# Fitting a nanobody to a bacterial blue copper protein

The surface this nanobody covers is a patch of strands and loops on a bacterial blue (type 1) copper domain-containing protein. It mixes aliphatic and aromatic side chains with an aspartate and several lysines. Every structure and every effect on binding described here is computed rather than measured.

Target sequence: MLNRFRAVFVFLVFCGGSLIAAEHEVGQKNKGFTVESLKIKVGDVVSFPNYDTFYHNVYSLSPTKIFDLGSYSQGKTQKVKFEKPGKITVQCAIHPEMKMTIDVQ

Starting nanobody: ELQLVESGGGLVQAGGSLTVSCAASGRTSSINAMAWSRQAPGKERELVAGIASFGITYYADTVKGRFTISRDNAKNTLYLQMNSLKPEDTAMYYCAASAPPPGGKNASELYWGQGTQVTVSG

Predicted structure:
Amino acid sequence: MLNRFRAVFVFLVFCGGSLIAAEHEVGQKNKGFTVESLKIKVGDVVSFPNYDTFYHNVYSLSPTKIFDLGSYSQGKTQKVKFEKPGKITVQCAIHPEMKMTIDVQ
Amino acid sequence: ELQLVESGGGLVQAGGSLTVSCAASGRTSSINAMAWSRQAPGKERELVAGIASFGITYYADTVKGRFTISRDNAKNTLYLQMNSLKPEDTAMYYCAASAPPPGGKNASELYWGQGTQVTVSG
């Protein structure tokens, strides 16, 4: 997968340059997301590692990005690529109080 | 591969009811969320309703109270019961499913059906 820092090359459709998508982490720890809000760019990836000893879920039913990563145990990680601008509310279906926001710009 | 086929569309008078269905086949056990979107002529596709793990649902404000999304996992079928239909509900209705791609590390891709037309007259 891609680097954890952003490196932006000037990308022109006619020049053949490359764009390196950034990867961000939003952990699940102590029945909470480790980040309450996150700003990312279109094309970026977010990973959602489970740092708790019990199962977590990550889902969104936001119009901008619909996903449900299922339930997974400690030490597992799931990733989502965000391809459209907009605001996404991300939640855990197991622990209703767990919520965070991703703003894709 | 994961395939989605919508059916049940048709012509209905304003105030009437209609159920559309979406049959999923292939990698259906990998589907964690499903949704209905619609596209009216000259408009962008919009999310109508969604259903996620543990039966958590979402409804667009324009359909809340009139539409019901449900999923029968044994039949691998998604339903949208549409009541109190209005001419503004006229659109092509598309089924969507969220599932991981085969062998990929991205846990989410969105798969679409071909659509079923709902036309509300009057």

Residues are numbered sequentially along each chain, without an antibody numbering scheme. All mutations are in the binder, whose binding loops are CDR1, CDR2 and CDR3. Each variant is built on, and compared with, the current lead: the highest-ranked design so far.

## Ile56Thr

What happens when isoleucine 56 in CDR2 becomes a smaller, polar threonine?

Prediction: The calculation strongly disfavors it. Isoleucine rests against target Tyr59 and Ala93, whereas threonine only grazes Ala93. Binder Ala52 also loses target Leu61, though binder Phe54 gains target Asn57. A hydroxyl probably suits this nonpolar spot poorly.

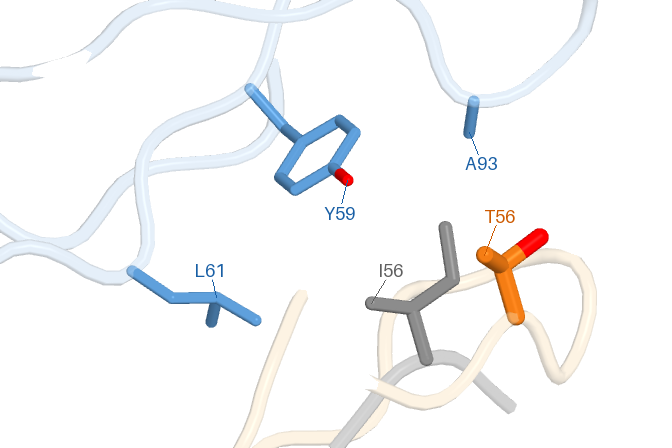
Ile56Thr with target Tyr59, Leu61 and Ala93, showing the old side chain in gray, the new one in orange and target residues in blue. Only one of the repeated predictions is pictured each time, with dashes for its possible hydrogen bonds; only those that persist from model to model count as bonds in the text.

## Asn106Thr

Does it matter if this CDR3 asparagine gives way to another small polar residue?

Prediction: The ranking hardly moves, and the current lead stays. Asparagine only brushes target Lys79, Val80 and Lys81, and threonine brushes the two lysines, so little seems to be gained or lost.

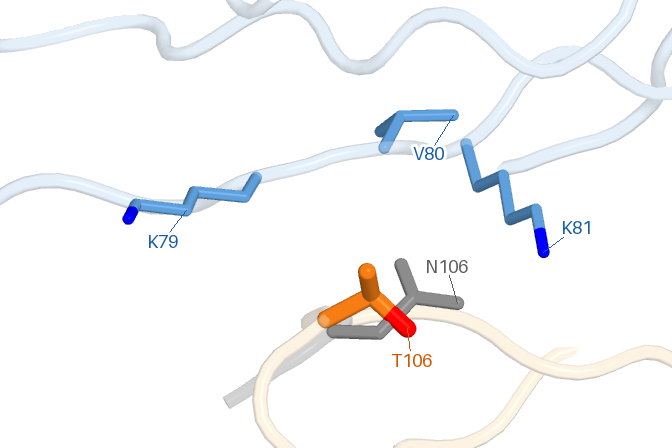
Asn106Thr beside target Lys79, Val80 and Lys81.

## Gly50Leu

How does CDR2 respond to leucine in place of a glycine?

Prediction: This variant is heavily disfavored. Glycine sits just within reach of target Leu61, and with leucine the binder cannot be placed reliably. There may be no room for a large side chain here.

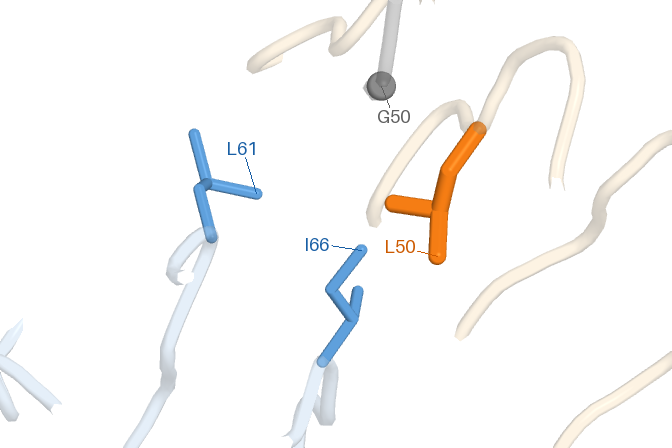
Gly50Leu with target Leu61 and Ile66.

## Ala33Asn

What does an amide side chain do at this CDR1 alanine?

Prediction: Asparagine is disfavored by a wide margin. Alanine makes glancing contact with target Asp68, while the variant has no dependable modelled arrangement. Added bulk or added polarity could be responsible.

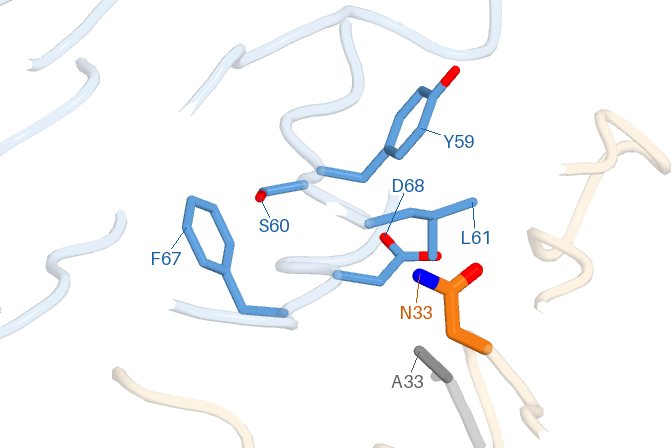
Ala33Asn near target Tyr59, Leu61, Phe67 and Asp68.

## Tyr58Lys

How does a flexible, positively charged lysine compare with this CDR2 tyrosine?

Prediction: The calculation favors lysine, and the variant becomes the current lead. Both residues lie against target Leu61, so the contacts do not explain the gain. Lysine's hydrocarbon stem can plausibly do the packing that the ring did.

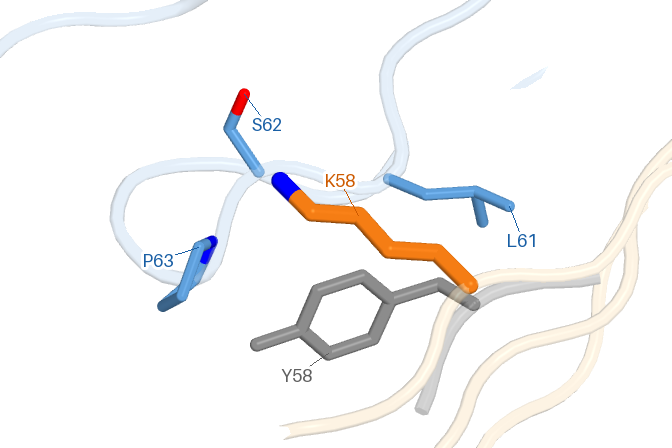
Tyr58Lys alongside target Leu61, Ser62 and Pro63.

## Ser98Gly

What follows from removing this serine side chain in CDR3?

Prediction: Glycine is strongly disfavored. Serine lightly touches target Ile66, Phe67 and Asp68, and glycine keeps only the touch on Ile66. Binder Ala33 and Ser108 newly settle against target Phe67, without making up the loss. Glycine's backbone freedom may loosen the loop.

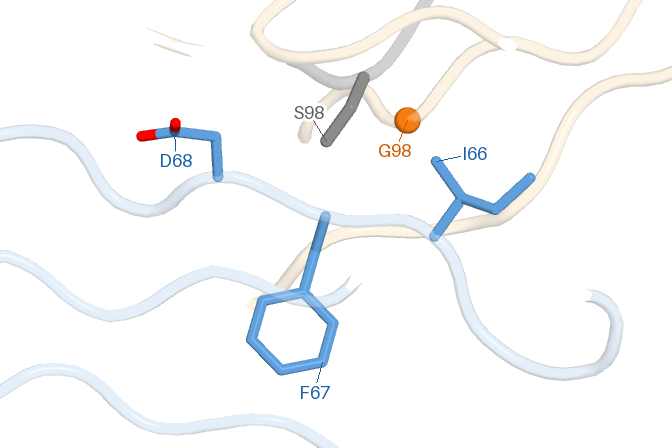
Ser98Gly with target Ile66, Phe67 and Asp68.

## Phe54Asp

What if an aromatic ring in CDR2 is exchanged for a carboxylate?

Prediction: The exchange is sharply disfavored. Phenylalanine covers target Ala93 and Ile94, and with aspartate the binder's placement becomes uncertain. A charged group is probably costly against this hydrophobic loop, where it would shed water and get little in return.

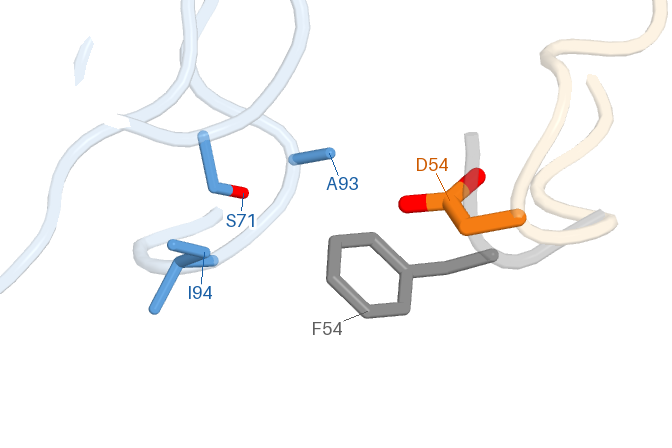
Phe54Asp beside target Ser71, Ala93 and Ile94.

## Ala107Val

Does enlarging this CDR3 alanine to valine make a difference?

Prediction: The calculation has no real preference, so alanine stays. Alanine leans on target Gln78 and shares a backbone hydrogen bond with target Lys79. Valine instead meets target Val80, in what looks like an even trade.

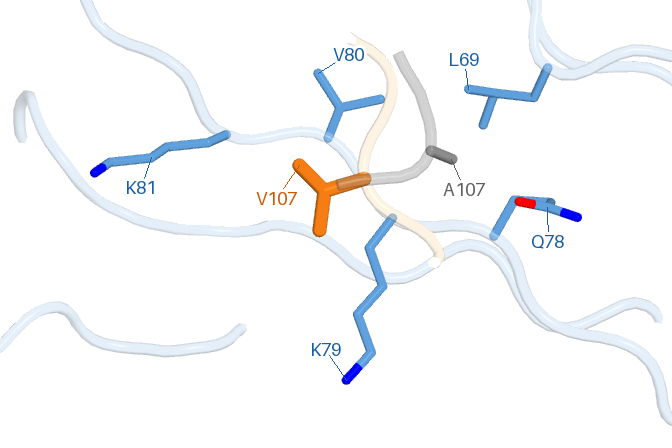
Ala107Val among target Leu69, Gln78, Lys79, Val80 and Lys81.

## Ala52Asn

How does a larger, polar asparagine fare at this CDR2 alanine?

Prediction: It is strongly disfavored. In the current lead, alanine nestles against target Tyr59 and Leu61. Asparagine keeps Tyr59 but exchanges Leu61 for target Asp68, while binder Phe54 reaches target Asn57. The extra volume may push CDR2 out of position.

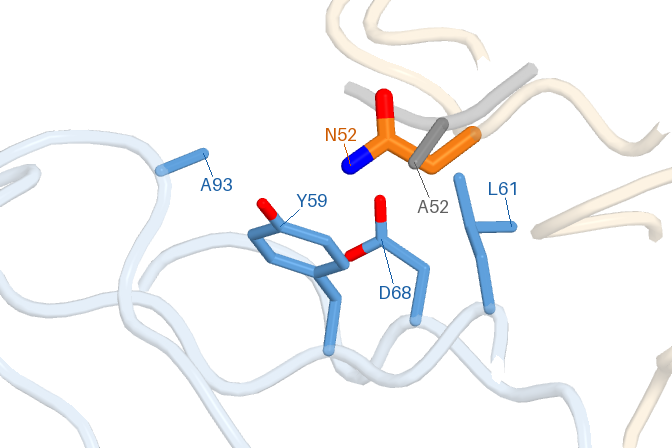
Ala52Asn with target Tyr59, Leu61, Asp68 and Ala93.

## Ser108Tyr

What comes of replacing a small CDR3 serine with a bulky tyrosine?

Prediction: Tyrosine is favored and joins Lys58 in the current lead. Serine merely skims target Phe67, Asp68 and Leu69. Tyrosine presses against Leu69, and its backbone hydrogen-bonds to that of target Lys79. Neighboring binder Ala107 gains packing with target Lys79, Val80 and Lys81, suggesting that this stretch of CDR3 sits more snugly along the strands.

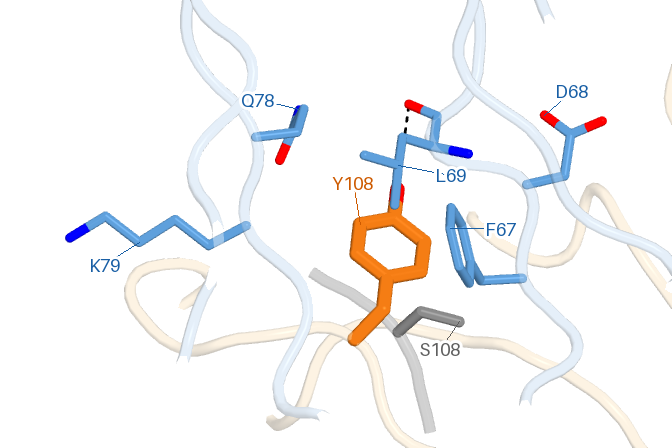
Ser108Tyr near target Phe67, Asp68, Leu69 and Lys79.

## Lys58Tyr

With CDR3 altered, how does the starting tyrosine compare at CDR2 position 58?

Prediction: The reversal is disfavored, and lysine is kept. Either side chain again contacts target Leu61. The preference thus holds in two backgrounds, although the contacts still offer no reason for it.

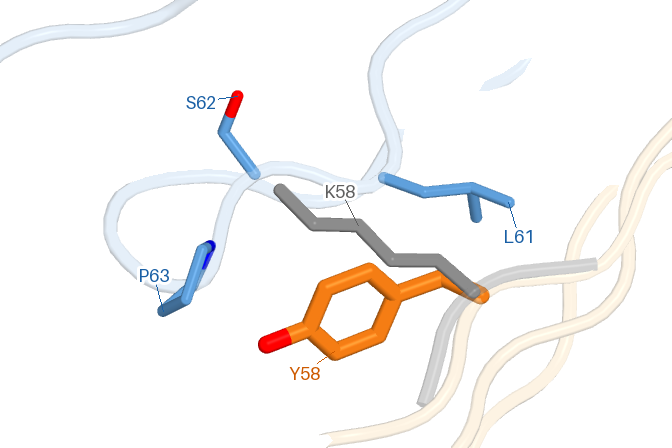
Lys58Tyr alongside target Leu61, Ser62 and Pro63.

## Ala33Ser

What is the effect of adding just a hydroxyl to this CDR1 alanine?

Prediction: The calculation heavily disfavors it. Alanine now sits against target Phe67 and Asp68, whereas serine only grazes them and target Ile66. Binder Lys58 gains a hydrogen bond to target Gln91, but binder Ala107 loses target Val80 and Lys81, and binder Tyr108 loses its backbone bond to target Lys79. Since asparagine also fares badly, polarity is a likely problem here.

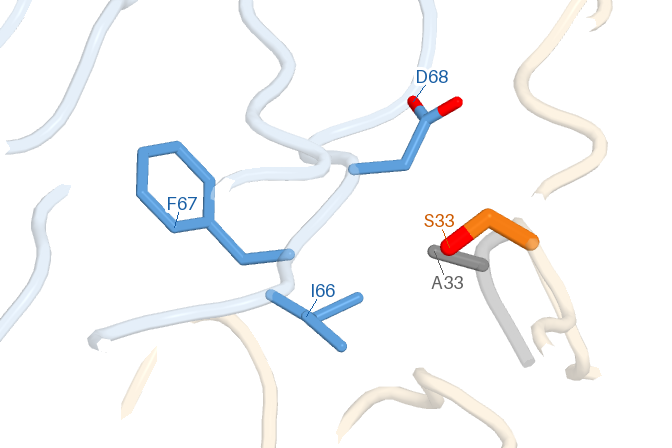
Ala33Ser with target Ile66, Phe67 and Asp68.

## Ala52Ile

How does CDR2 position 52 take a branched, hydrophobic side chain?

Prediction: Isoleucine is disfavored by a large margin. It keeps target Tyr59 and Leu61 and adds Asp68. Binder Phe54 gains target Asn57, and binder Ser98 hydrogen-bonds to the backbone of target Ile66. However, binder Ala33 loses target Asp68, binder Ala107 loses target Lys79, and binder Glu109 approaches the like-charged target Glu83. Taken with asparagine, this points to size as the limit: added contacts need not mean a better fit.

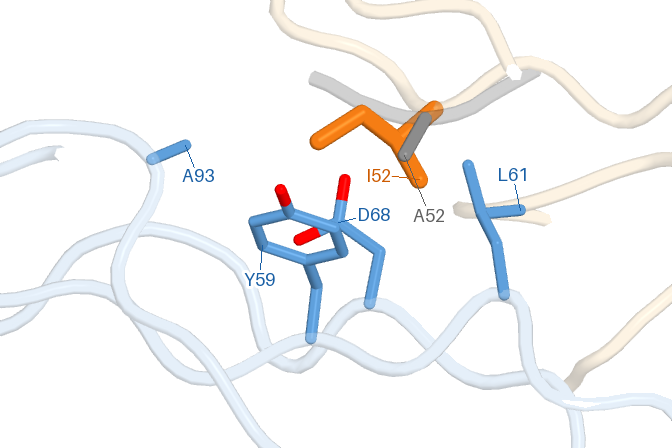
Ala52Ile among target Tyr59, Leu61, Asp68 and Ala93.

## Ile51Val

Does trimming one carbon from this CDR2 isoleucine matter?

Prediction: Valine is strongly disfavored. Both residues scarcely reach target Leu61, so the contacts leave the result unexplained. Isoleucine may support CDR2 from within the nanobody's own fold.

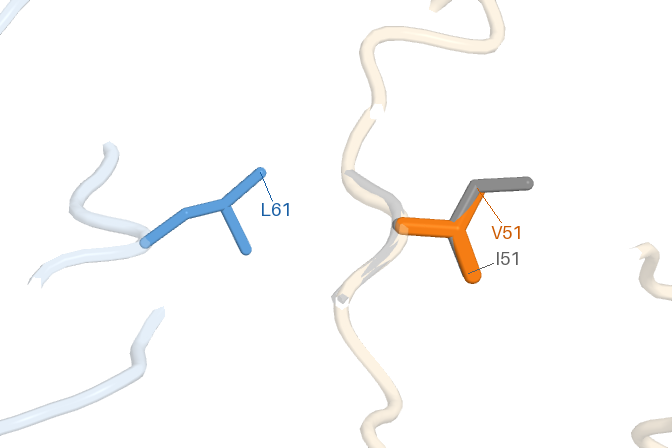
Ile51Val beside target Leu61.

## Tyr108Gln

What happens when this CDR3 tyrosine becomes glutamine?

Prediction: The two rank about level, and tyrosine stays. Glutamine keeps target Leu69, adds Phe67, and forms a backbone hydrogen bond to target Lys65 in place of the one to Lys79. Binder Ser98 gains a bond to the backbone of target Ile66, while binder Ala107 loses its packing on target Lys79, Val80 and Lys81. Reaching Leu69 seems to matter more than having a ring.

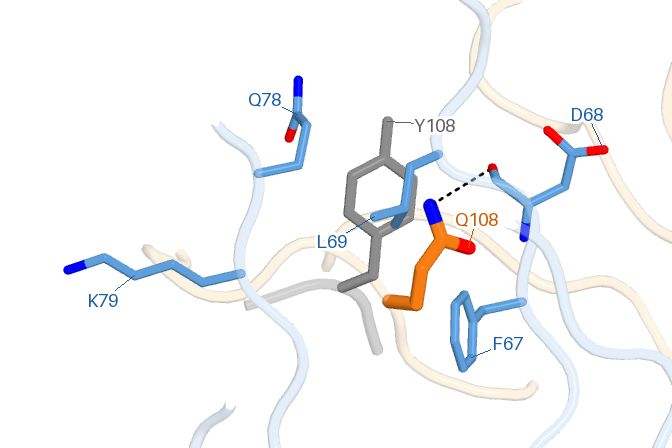
Tyr108Gln near target Phe67, Asp68, Leu69 and Lys79.

## Gly50Met

How does an unbranched, flexible methionine fare at this CDR2 glycine?

Prediction: The calculation sharply disfavors it. Glycine lies at the edge of target Leu61, and methionine, like leucine, yields no trustworthy model of the complex. Bulk appears unwelcome in either shape.

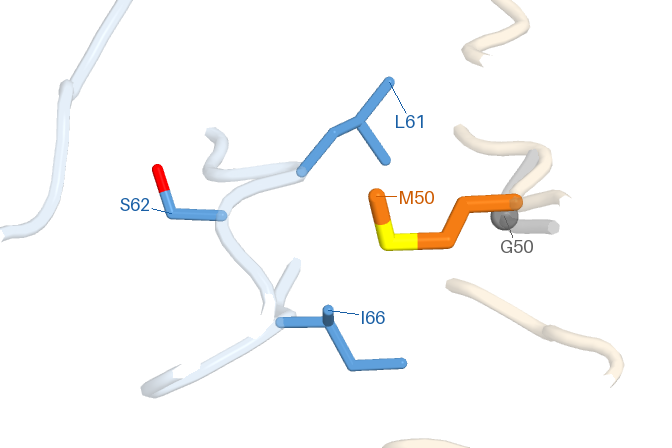
Gly50Met with target Leu61, Ser62 and Ile66.

## Ala52Asn with Tyr108 present

How does asparagine rank at CDR2 position 52 now that the current lead carries Tyr108?

Prediction: It is again strongly disfavored. Of alanine's target partners, Tyr59 and Leu61, only Tyr59 remains. Binder Phe54 picks up target Asn57, while binder Ala107 loses target Lys79, Val80 and Lys81. Crowding in CDR2 may therefore disturb CDR3 as well.

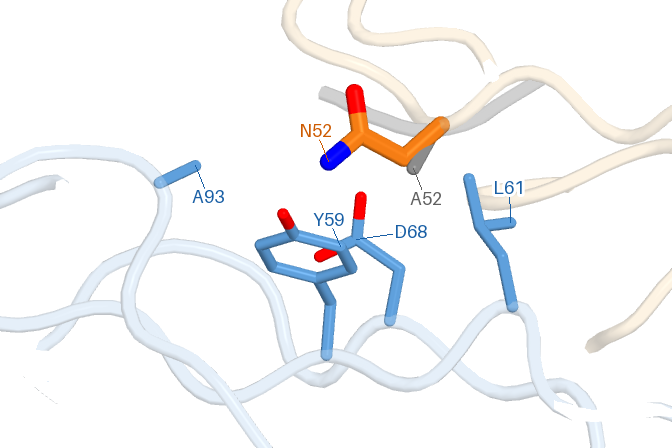
Ala52Asn beside target Tyr59, Leu61, Asp68 and Ala93.

## Ile56Val

What does shortening isoleucine to valine do at CDR2 position 56?

Prediction: Valine is favored and is carried into the current lead. It preserves the packing against target Tyr59 and Ala93. Binder Ala52 gains target Asp68, and binder Ser98 both rests on target Ile66 and hydrogen-bonds to its backbone. Binder Ala33, Leu47 and Ala107 lose target Asp68, Ile66 and Lys79, respectively. Valine and threonine have nearly the same shape, so their opposite outcomes, though in different backgrounds, suggest that this site needs a nonpolar group.

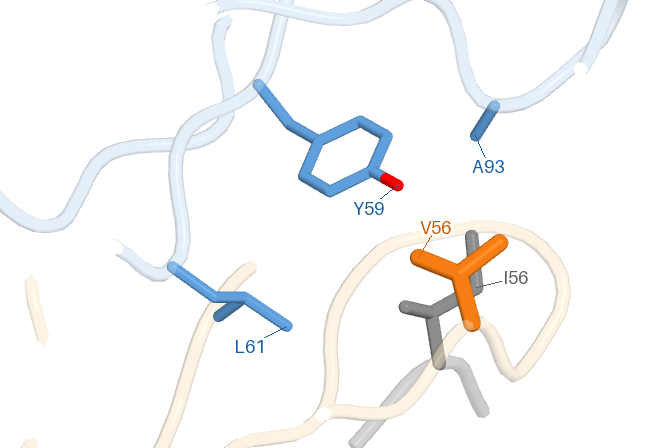
Ile56Val with target Tyr59, Leu61 and Ala93.

## Asn106Met

What if a longer, nonpolar methionine replaces this CDR3 asparagine?

Prediction: It is neither favored nor disfavored, and asparagine stays. In the current lead, asparagine lies against target Lys79 and Val80 and shares a backbone hydrogen bond with target Lys81. Methionine trades Val80 for target Val45 and keeps the rest. A bond between backbones needs no particular side chain, which may explain the tolerance.

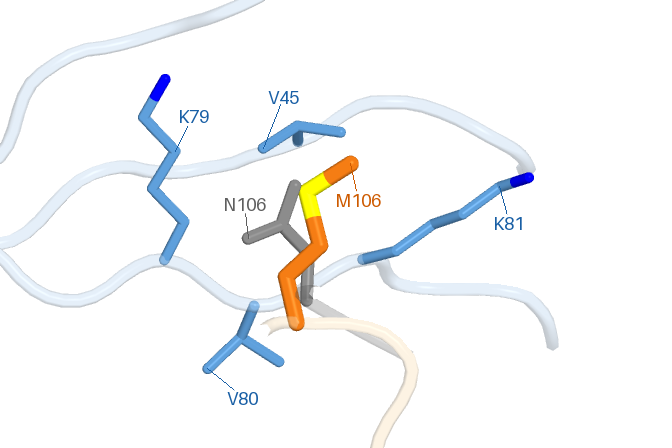
Asn106Met among target Val45, Lys79, Val80 and Lys81.

## The highest-ranked design

The best variant overall is Ile56Val/Tyr58Lys/Ser108Tyr. The calculation strongly favors it over the start and models its interface with confidence.

Final sequence: ELQLVESGGGLVQAGGSLTVSCAASGRTSSINAMAWSRQAPGKERELVAGIASFGVTKYADTVKGRFTISRDNAKNTLYLQMNSLKPEDTAMYYCAASAPPPGGKNAYELYWGQGTQVTVSG

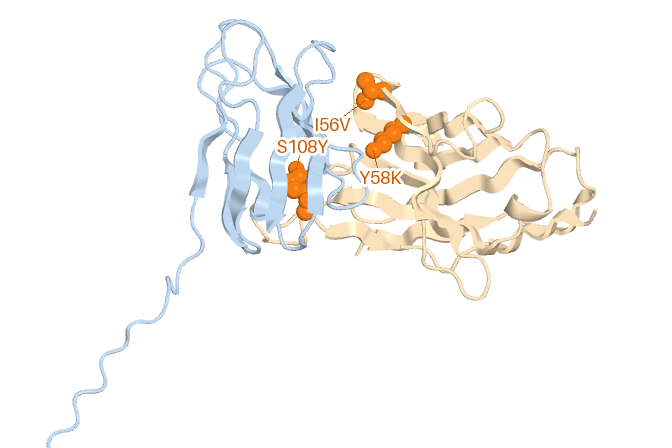
The whole complex, with the target in pale blue, the binder in pale orange and the side chains of Ile56Val/Tyr58Lys/Ser108Tyr as orange spheres.

## What this target wants from a binder

The predictions favor a compact, largely nonpolar CDR2 face over target Tyr59, Leu61, Ala93 and Ile94. On the binder, that means a small alanine at 52, a hydrophobic phenylalanine at 54, valine ahead of isoleucine at 56, and lysine ahead of tyrosine at 58. Target Asp68 is the modelled polar anchor, hydrogen-bonded by binder Asn32 and Ser53, although neither is varied here.

In CDR3, the favored design has Ser98 bonded to the backbone of target Ile66, and position 106 paired with the backbone of target Lys81. Position 108 does best with a side chain long enough to cover target Leu69, such as tyrosine or glutamine, while 106 and 107 tolerate the substitutions tried. Binder Leu110 and framework Leu47 add packing against target Ile66 and Pro63, respectively.

The predictions argue against bulk at binder positions 50 and 52, polar groups at 33 and 56, a negative charge at 54, and trimming Ile51 or Ser98. Several of these residues hardly touch the target at the start, so light contact alone is a poor sign that a position is free to change.